Side-chain substitutions in a minibinder against a Nostoc cAMP-binding domain

The strands and loops of this site mix hydrophobic side chains with polar and charged ones, so a binder must cover the former without burying the latter unpaired. The target is a Nostoc cAMP-binding domain of the kind found in CRP and in regulatory subunits of cAMP-dependent protein kinases. All structures and binding changes come from a computational model that assesses predicted interfaces, and none is measured.

Target sequence: MSLNKNALDQPANHLLATLPASDYERLVPHLKLVLLSSRQILHEAGERIAQVYFPNKAVVSIITTMEDGSTVEAGLVSNEGMVGIPVILGDNITTTTALVQIPDSAMQMDADILRSEFNRGTALQSVLLRYVQGMYTKESEF

Starting binder: SKKLKVYKDGKEIEEKSFEDNEVTVEVDGVDILRKDAIKGKNVEINAFDKNGKPIDAIKDATATDNKITLTIEDSDDEEHTIILEEQ

Co-folded model of the target and the binder:
């Protein structure tokens, strides 16, 4: 099922919903709908990211550890984003921990497959790069 | 063994026993796989057509303690509410 013309057939995650139907259809066989648990750790700082997530109703907190050992929330990932950005930036070892803040639905896929699809240089690449750029722009505005 | 009650639009249509961490139920020509993750605490939900091909039939999903509520689209583009309730 590609992105369709009625509202009930659109992906609940807005990042996926912006993809052209051909790009989204290539991802569909690799996307798994998952129901995330409260306080579930999706990846820990220093670990290889094996899975990426596109939240639908779930909300994920991105936590960084400061040099003094304290932790701060560096951001939240909701249905407008993706958990696992290091995968497309080159090295899939994360410096942050992703922790489920609001348990609910997300799409999950293998990180290696996402990276392979990203490297095809299609609309998926442009959409994800714009998402990353938007993250930096929002931070610089404050 | 575990039991799963399946509701379609508020009406129980099936009760199915399963022993492993996964179970498949068929609703309106869509096979819905429910699978507990081996690592972590999440539950995986996937939809397949009658030929076993993955399809984008699940339009919304939410979970509470023992209940998964899905919005699915059948082959006629009609929306249905499916509840999977673990006993």
């Amino acid at each position: 099922m590609s992105l369709n013309k009625n509202a009930l057939d659109q992906p609940a995650n807005h990042l996926l919903a912006t993809l052209p139907a051909s790009d989204y259809e290539r991802l569909v066989p690799h996307l798994k709908l998952v129901l995330l648990s409260s306080r579930q750790i999706l990846h820990e700082a220093g670990e290889r990211i094996a899975q990426v997530y596109f939240p639908n109703k779930a909300v994920v907190s991105i936590i960084t550890t400061m040099e003094d050992g304290s932790t701060v929330e560096a951001g939240l990932v909701s249905n407008e984003g993706m958990v696992g950005i290091p995968v497309i930036l080159g090295d899939n070892i994360t410096t942050t921990t992703a922790l489920v803040q609001i348990p609910d639905s997300a799409m999950q896929m293998d990180a290696d497959i996402l990276r392979s699809e990203f490297n095809r240089g299609t609309a998926l690449q442009s959409v994800l790069l714009r998402y990353v750029q938007g993250m930096y722009t929002k931070e610089s505005e404050f | 063994s575990k039991k799963l009650k399946v509701y379609k639009d508020g009406k129980e249509i099936e009760e199915k026993s399963f022993e492993d961490n996964e179970v498949t139920v068929e609703v309106d020509g869509v096979d819905i796989l429910r699978k507990d993750a081996i690592k972590g605490k999440n539950v995986e939900i996937n939809a397949f057509d009658k030929n076993g091909k993955p399809i984008d039939a699940i339009k919304d999903a939410t979970a509470t303690d023992n209940k998964i509520t899905l919005t699915i689209e059948d082959s006629d583009d009609e929306e249905h509410t499916i509840i999977l309730e673990e006993q």

The 87-residue starting design has no reliably predicted pose on the target. Each variant is compared with its parent, the best design up to that point, and all substitutions are in the binder.

Variant 1. Asp56→Trp, in a loop, and Glu79→Met, in strand 8, weaken predicted binding. Both replace an acid with a hydrophobic side chain, but neither parent nor variant docks convincingly, so no contact explains the difference.

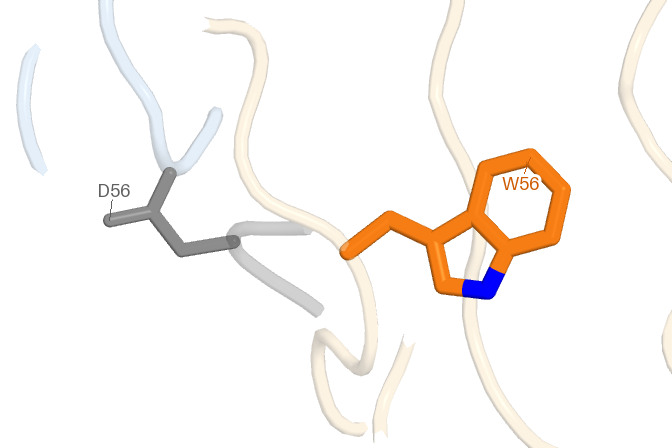
Asp56→Trp, with the old binder overlaid on the new pose and no target residue near enough to draw; close-ups show old side chains in gray, new ones in orange and target residues in blue. Only one of the repeated predictions is pictured each time, with dashes for its possible hydrogen bonds; only those that persist from model to model count as bonds in the text.

Variant 2. With Lys59→Gln and Ala61→Ile, both in strand 6, the design is less likely to bind, by the model. The pair removes a positive charge and adds branched bulk, and the pose remains uncertain.

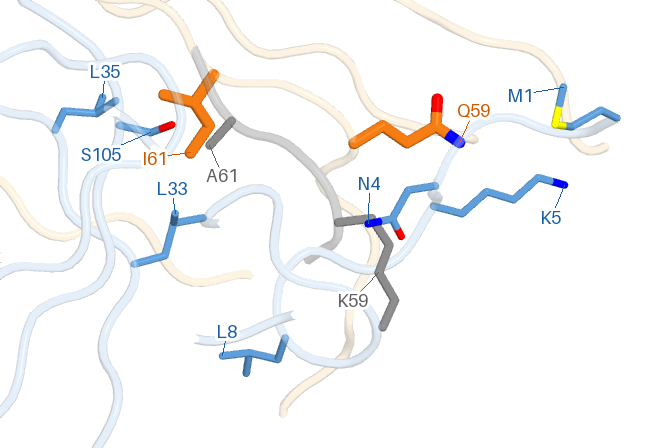
Lys59→Gln and Ala61→Ile, with target residues including Leu33, Leu35 and Ser105.

Variant 3. Asp60→Glu, in strand 6, gives weaker predicted binding. The carboxylate extends by one methylene, with no dependable pose in which to judge its partners.

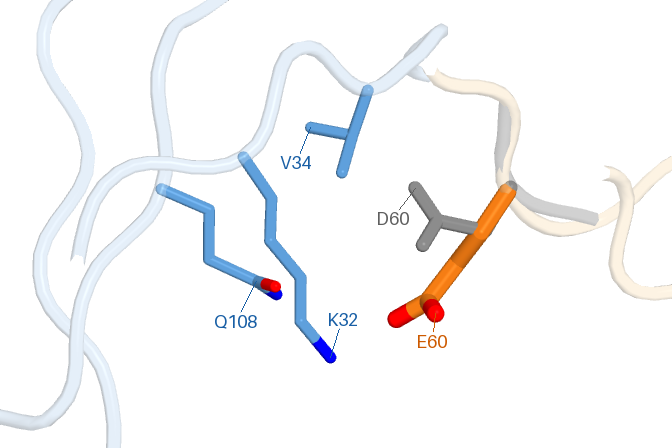
Asp60→Glu, with the old binder overlaid on the new pose, and target Lys32, Val34 and Gln108.

Variant 4. Glu44→Ile, in strand 5, combined with Ala61→Ile also lowers predicted binding. The added hydrophobic surface yields no defined interface, and the starting design remains the parent.

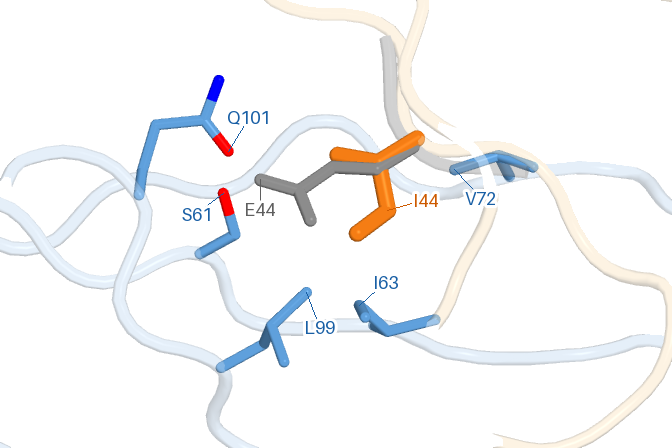
Glu44→Ile, with the old binder overlaid on the new pose, and target residues including Ile63, Val72 and Leu99.

Variant 5. Val43→Ile, in strand 5, and Ala63→Gln, in strand 6, make the design more likely to bind, by the model. A defined pose appears, in which Ile43 forms a backbone-to-backbone hydrogen bond with target Leu35 and Gln63 grazes the same leucine. The longer side chains may help seat the binder against this target strand, although their contributions cannot be separated. Both are carried forward.

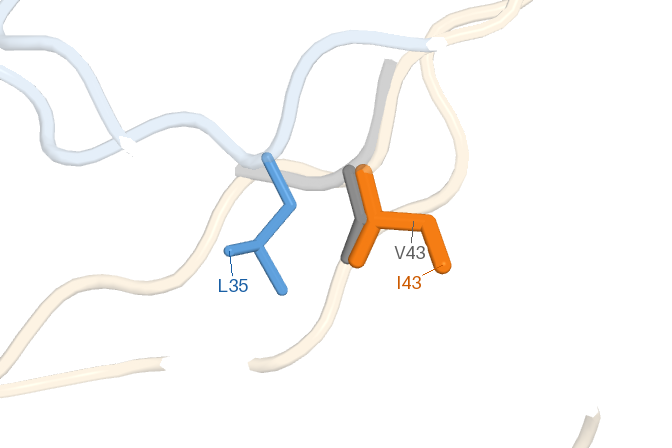
Val43→Ile, with target Leu35.

Variant 6. Asn42→Gln, in strand 5, makes predicted binding much stronger. Asn42 rests against target Leu36 and Gln40, whereas Gln42 lies against Val34 and Leu36 and hydrogen-bonds to Gln40 and Gln108. The extra methylene plausibly covers hydrophobic surface while bringing the amide within reach of both glutamines. Binder Lys41 also gains a backbone pairing with target Ser37, binder Glu44 moves from target Val34 to Lys32, and binder Lys59 loses its salt bridge to target Asp9. This variant becomes the parent.

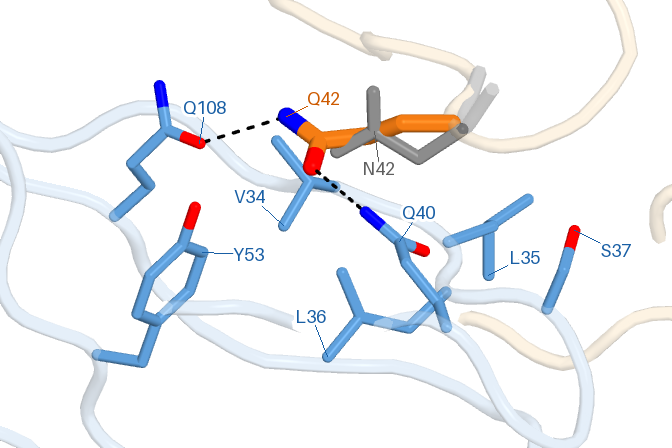
Asn42→Gln, with target residues including Val34, Leu36, Gln40 and Gln108.

Variant 7. Lys41→Val, in strand 5, and Thr71→Ile, in strand 7, weaken predicted binding sharply. Val41 touches target Gln40 and keeps one hydrogen bond to Ser37, but lacks the backbone-to-backbone bond made by Lys41. Binder Ala61 and Thr62 also lose their hydrogen bonds to target Ser105 and Asp104, respectively. Position 71 has no persistent contact in either form, which suggests that position 41 matters more. The pair is discarded.

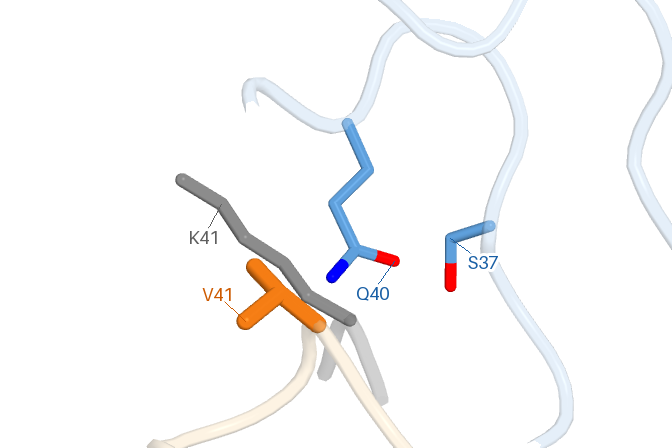
Lys41→Val, with target Ser37 and Gln40.

Variant 8. With Ile43→Trp and Asp56→Phe, the design is far less likely to bind, by the model. In the parent, Ile43 pairs with the backbone of target Leu35 and packs against it, while Asp56 hydrogen-bonds to target Tyr24 and contacts Val28. The variant has no reliable pose. The indole may be too large beside Leu35, and phenylalanine cannot replace the aspartate's hydrogen bond, so either could be responsible.

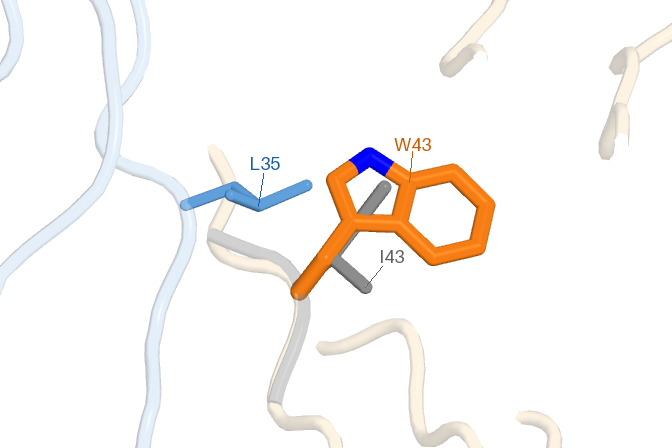
Ile43→Trp, with target Leu35.

Variant 9. Gln42→Phe together with Asp77→Leu, in strand 8, leaves predicted binding much weaker. The defined pose again disappears. Asp77 has no lasting target contact in the parent, so the likelier cause is the phenyl ring, which cannot reproduce the hydrogen bonds from Gln42 to target Gln40 and Gln108.

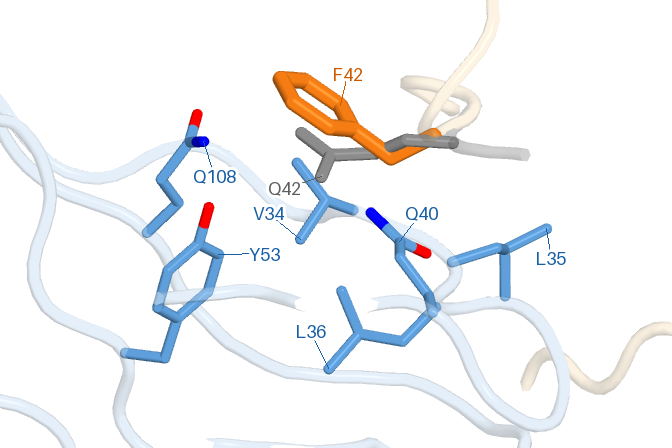
Gln42→Phe, with target residues including Val34, Leu36, Gln40 and Gln108.

Variant 10. Asp56→Glu and Gln63→Phe produce a large drop in predicted binding. Glu56 keeps the hydrogen bond to target Tyr24 but loses contact with Val28. Phe63 sits against target Leu35 as Gln63 does, while binder Ala61 comes away from target Leu33. The larger side chains may disturb the fit, but these modest contact changes do not fully explain the size of the drop.

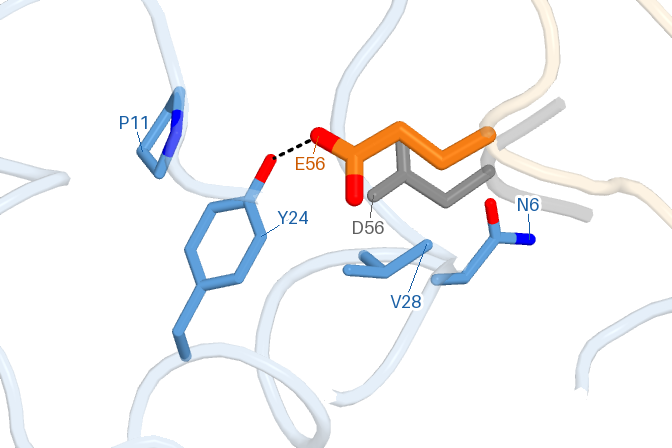
Asp56→Glu, with target Asn6, Pro11, Tyr24 and Val28.

Variant 11. Combining Ile38→Asn, in a loop, with Lys41→Val and Glu79→Ile makes the design much less likely to bind, by the model. The pose shifts. Whereas Ile38 only brushes target Gln40, Asn38 packs against target Ile41 and pairs with its backbone. Binder Val41, however, lacks the backbone pairing with target Ser37, and the contacts with target Lys32, Asp104 and Ser105 made by binder Glu44, Thr62 and Ala61 are lost. Position 79 stays out of steady contact. The new bond apparently does not make up for these losses.

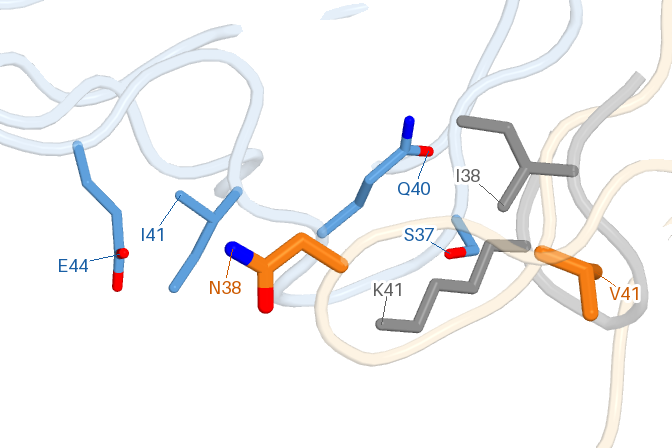
Ile38→Asn and Lys41→Val, with target Ser37, Gln40, Ile41 and Glu44.

Variant 12. Ile43→Val and Glu44→Asp shorten adjacent side chains, and predicted binding is weaker. Val43 retains the backbone bond to target Leu35 but no longer packs against it. Asp44 adds a salt bridge to target Lys32, which Glu44 only touches, and binder Lys41 gains contact with target Gln40. The lost hydrophobic packing may outweigh these gains, although neither substitution is isolated.

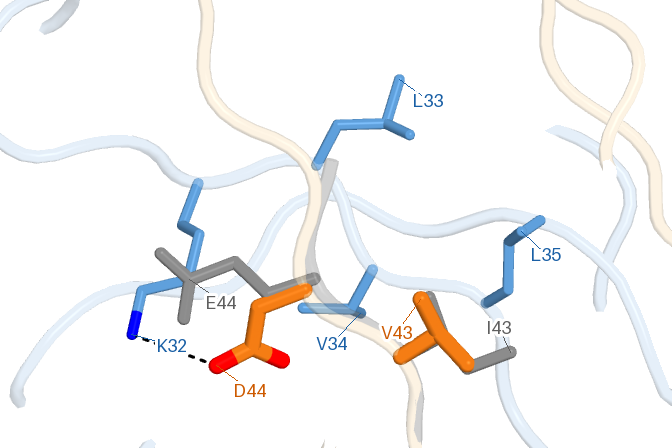
Ile43→Val and Glu44→Asp, with target Lys32, Leu33, Val34 and Leu35.

Variant 13. Glu19→Lys reverses a loop charge and lowers predicted binding. Neither residue contacts the target consistently. Binder Thr62 gains contact with target Lys57 and binder Gln63 a hydrogen bond to target Asp104, while binder Glu44 leaves target Lys32. These changes offer no clear explanation, and variant 6 remains the parent.

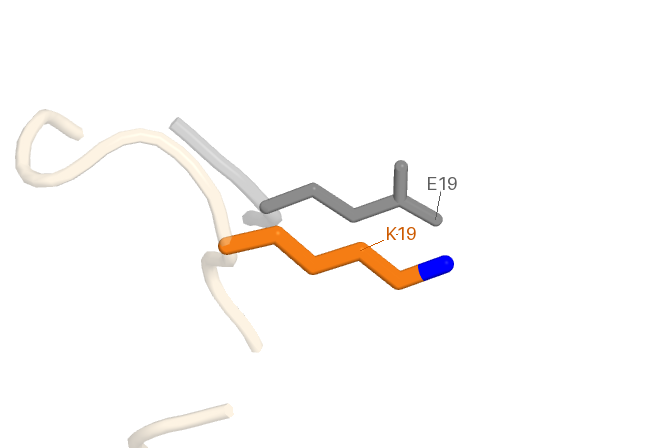
Glu19→Lys, with no target residue near enough to draw.

Variant 14. With Phe18→Tyr in strand 2, Ala37→Val in strand 4 and Ile45→Leu in strand 5, predicted binding is stronger. Leu45 keeps the backbone bond and packing that Ile45 makes with target Leu33 and also reaches Leu35. Binder Gln63 gains a hydrogen bond to target Asp104, while binder Glu44 loses contact with target Lys32. Positions 18 and 37 have no steady target contacts, so leucine bridging the two target leucines is a plausible cause, though an unproven one. All three substitutions are carried forward.

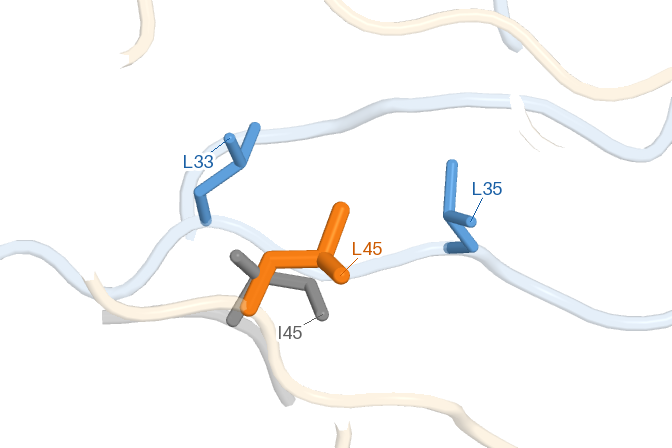
Ile45→Leu, with target Leu33 and Leu35.

Variant 15. Lys41→Val with Glu78→Lys, in strand 8, is far less likely to bind, by the model. Here Val41 keeps both hydrogen bonds to target Ser37 and adds contact with Gln40, while position 78 makes no sustained contact. However, binder Gln42 loses its hydrogen bond to target Gln108, and binder Gln63 loses the one to target Asp104.

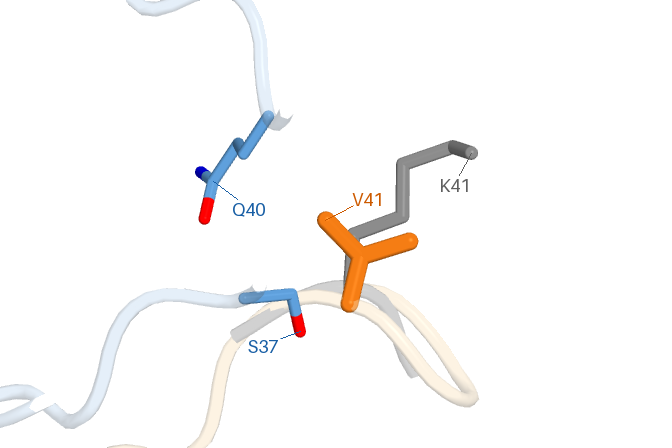
Lys41→Val, with target Ser37 and Gln40.

Variant 16. Lys41→Val alone makes predicted binding much weaker. Val41 again keeps the bonds to target Ser37 and touches Gln40, but binder Gln42 loses its bond to target Gln108 and binder Ala61 separates from target Leu33. Valine is therefore sufficient for the predicted loss, even with the Ser37 pairing intact. Each Val41 variant loses contacts at other positions, suggesting that the short, branched side chain subtly misaligns the interface, although a role for the missing charge cannot be excluded.

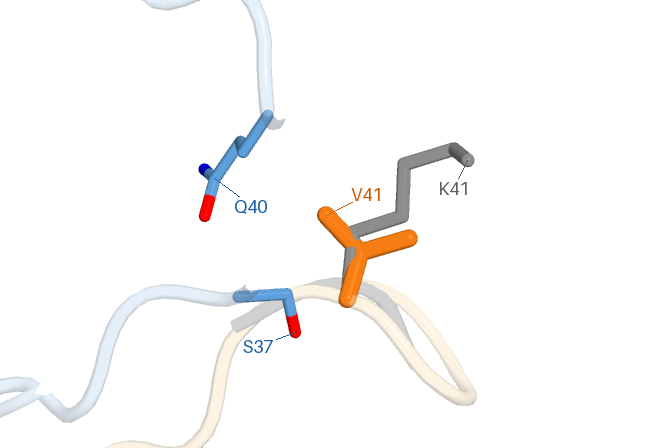
Lys41→Val as a single substitution, with target Ser37 and Gln40.

The best design overall is variant 14, which carries Phe18→Tyr, Ala37→Val, Asn42→Gln, Val43→Ile, Ile45→Leu and Ala63→Gln. Its interface is modelled with confidence, and its predicted binding is far stronger than that of the starting design.

Final binder: SKKLKVYKDGKEIEEKSYEDNEVTVEVDGVDILRKDVIKGKQIELNAFDKNGKPIDAIKDATQTDNKITLTIEDSDDEEHTIILEEQ

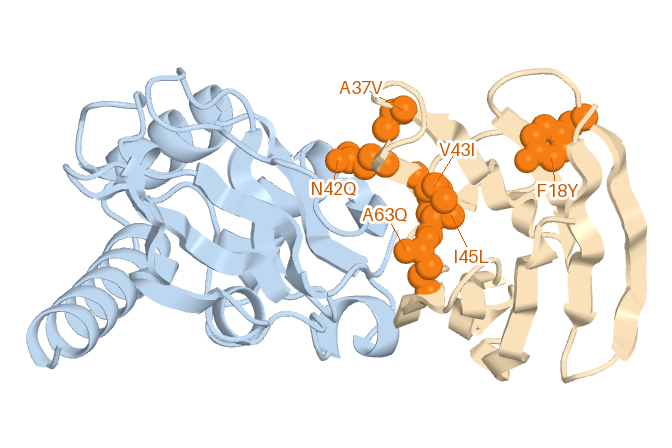
The final complex, with the target in pale blue, the binder in pale orange and side chains that differ from the start as orange spheres.

For this target, the predictions favor a binder strand laid alongside an exposed target strand, with binder positions 41, 43 and 45 pairing with the backbones of target Ser37, Leu35 and Leu33. They favor lysine over valine at 41, and glutamine at 42 to cover target Val34 and Leu36 while hydrogen-bonding to Gln40 and Gln108. Medium-sized aliphatic side chains suit the two target leucines, with Ile43 and Leu45 joined by binder Ile58, Ala61 and Ile68. Strand 6 supplies polar support, as binder Asp60 forms a salt bridge with target Lys57, Ala61 hydrogen-bonds to Ser105, and Thr62 and Gln63 hydrogen-bond to Asp104. The predictions argue most directly against valine at 41 and the shorter asparagine at 42. They also disfavor aromatic residues at 42, 43, 56 and 63 and a shorter side chain at 43, although that evidence comes only from combined substitutions.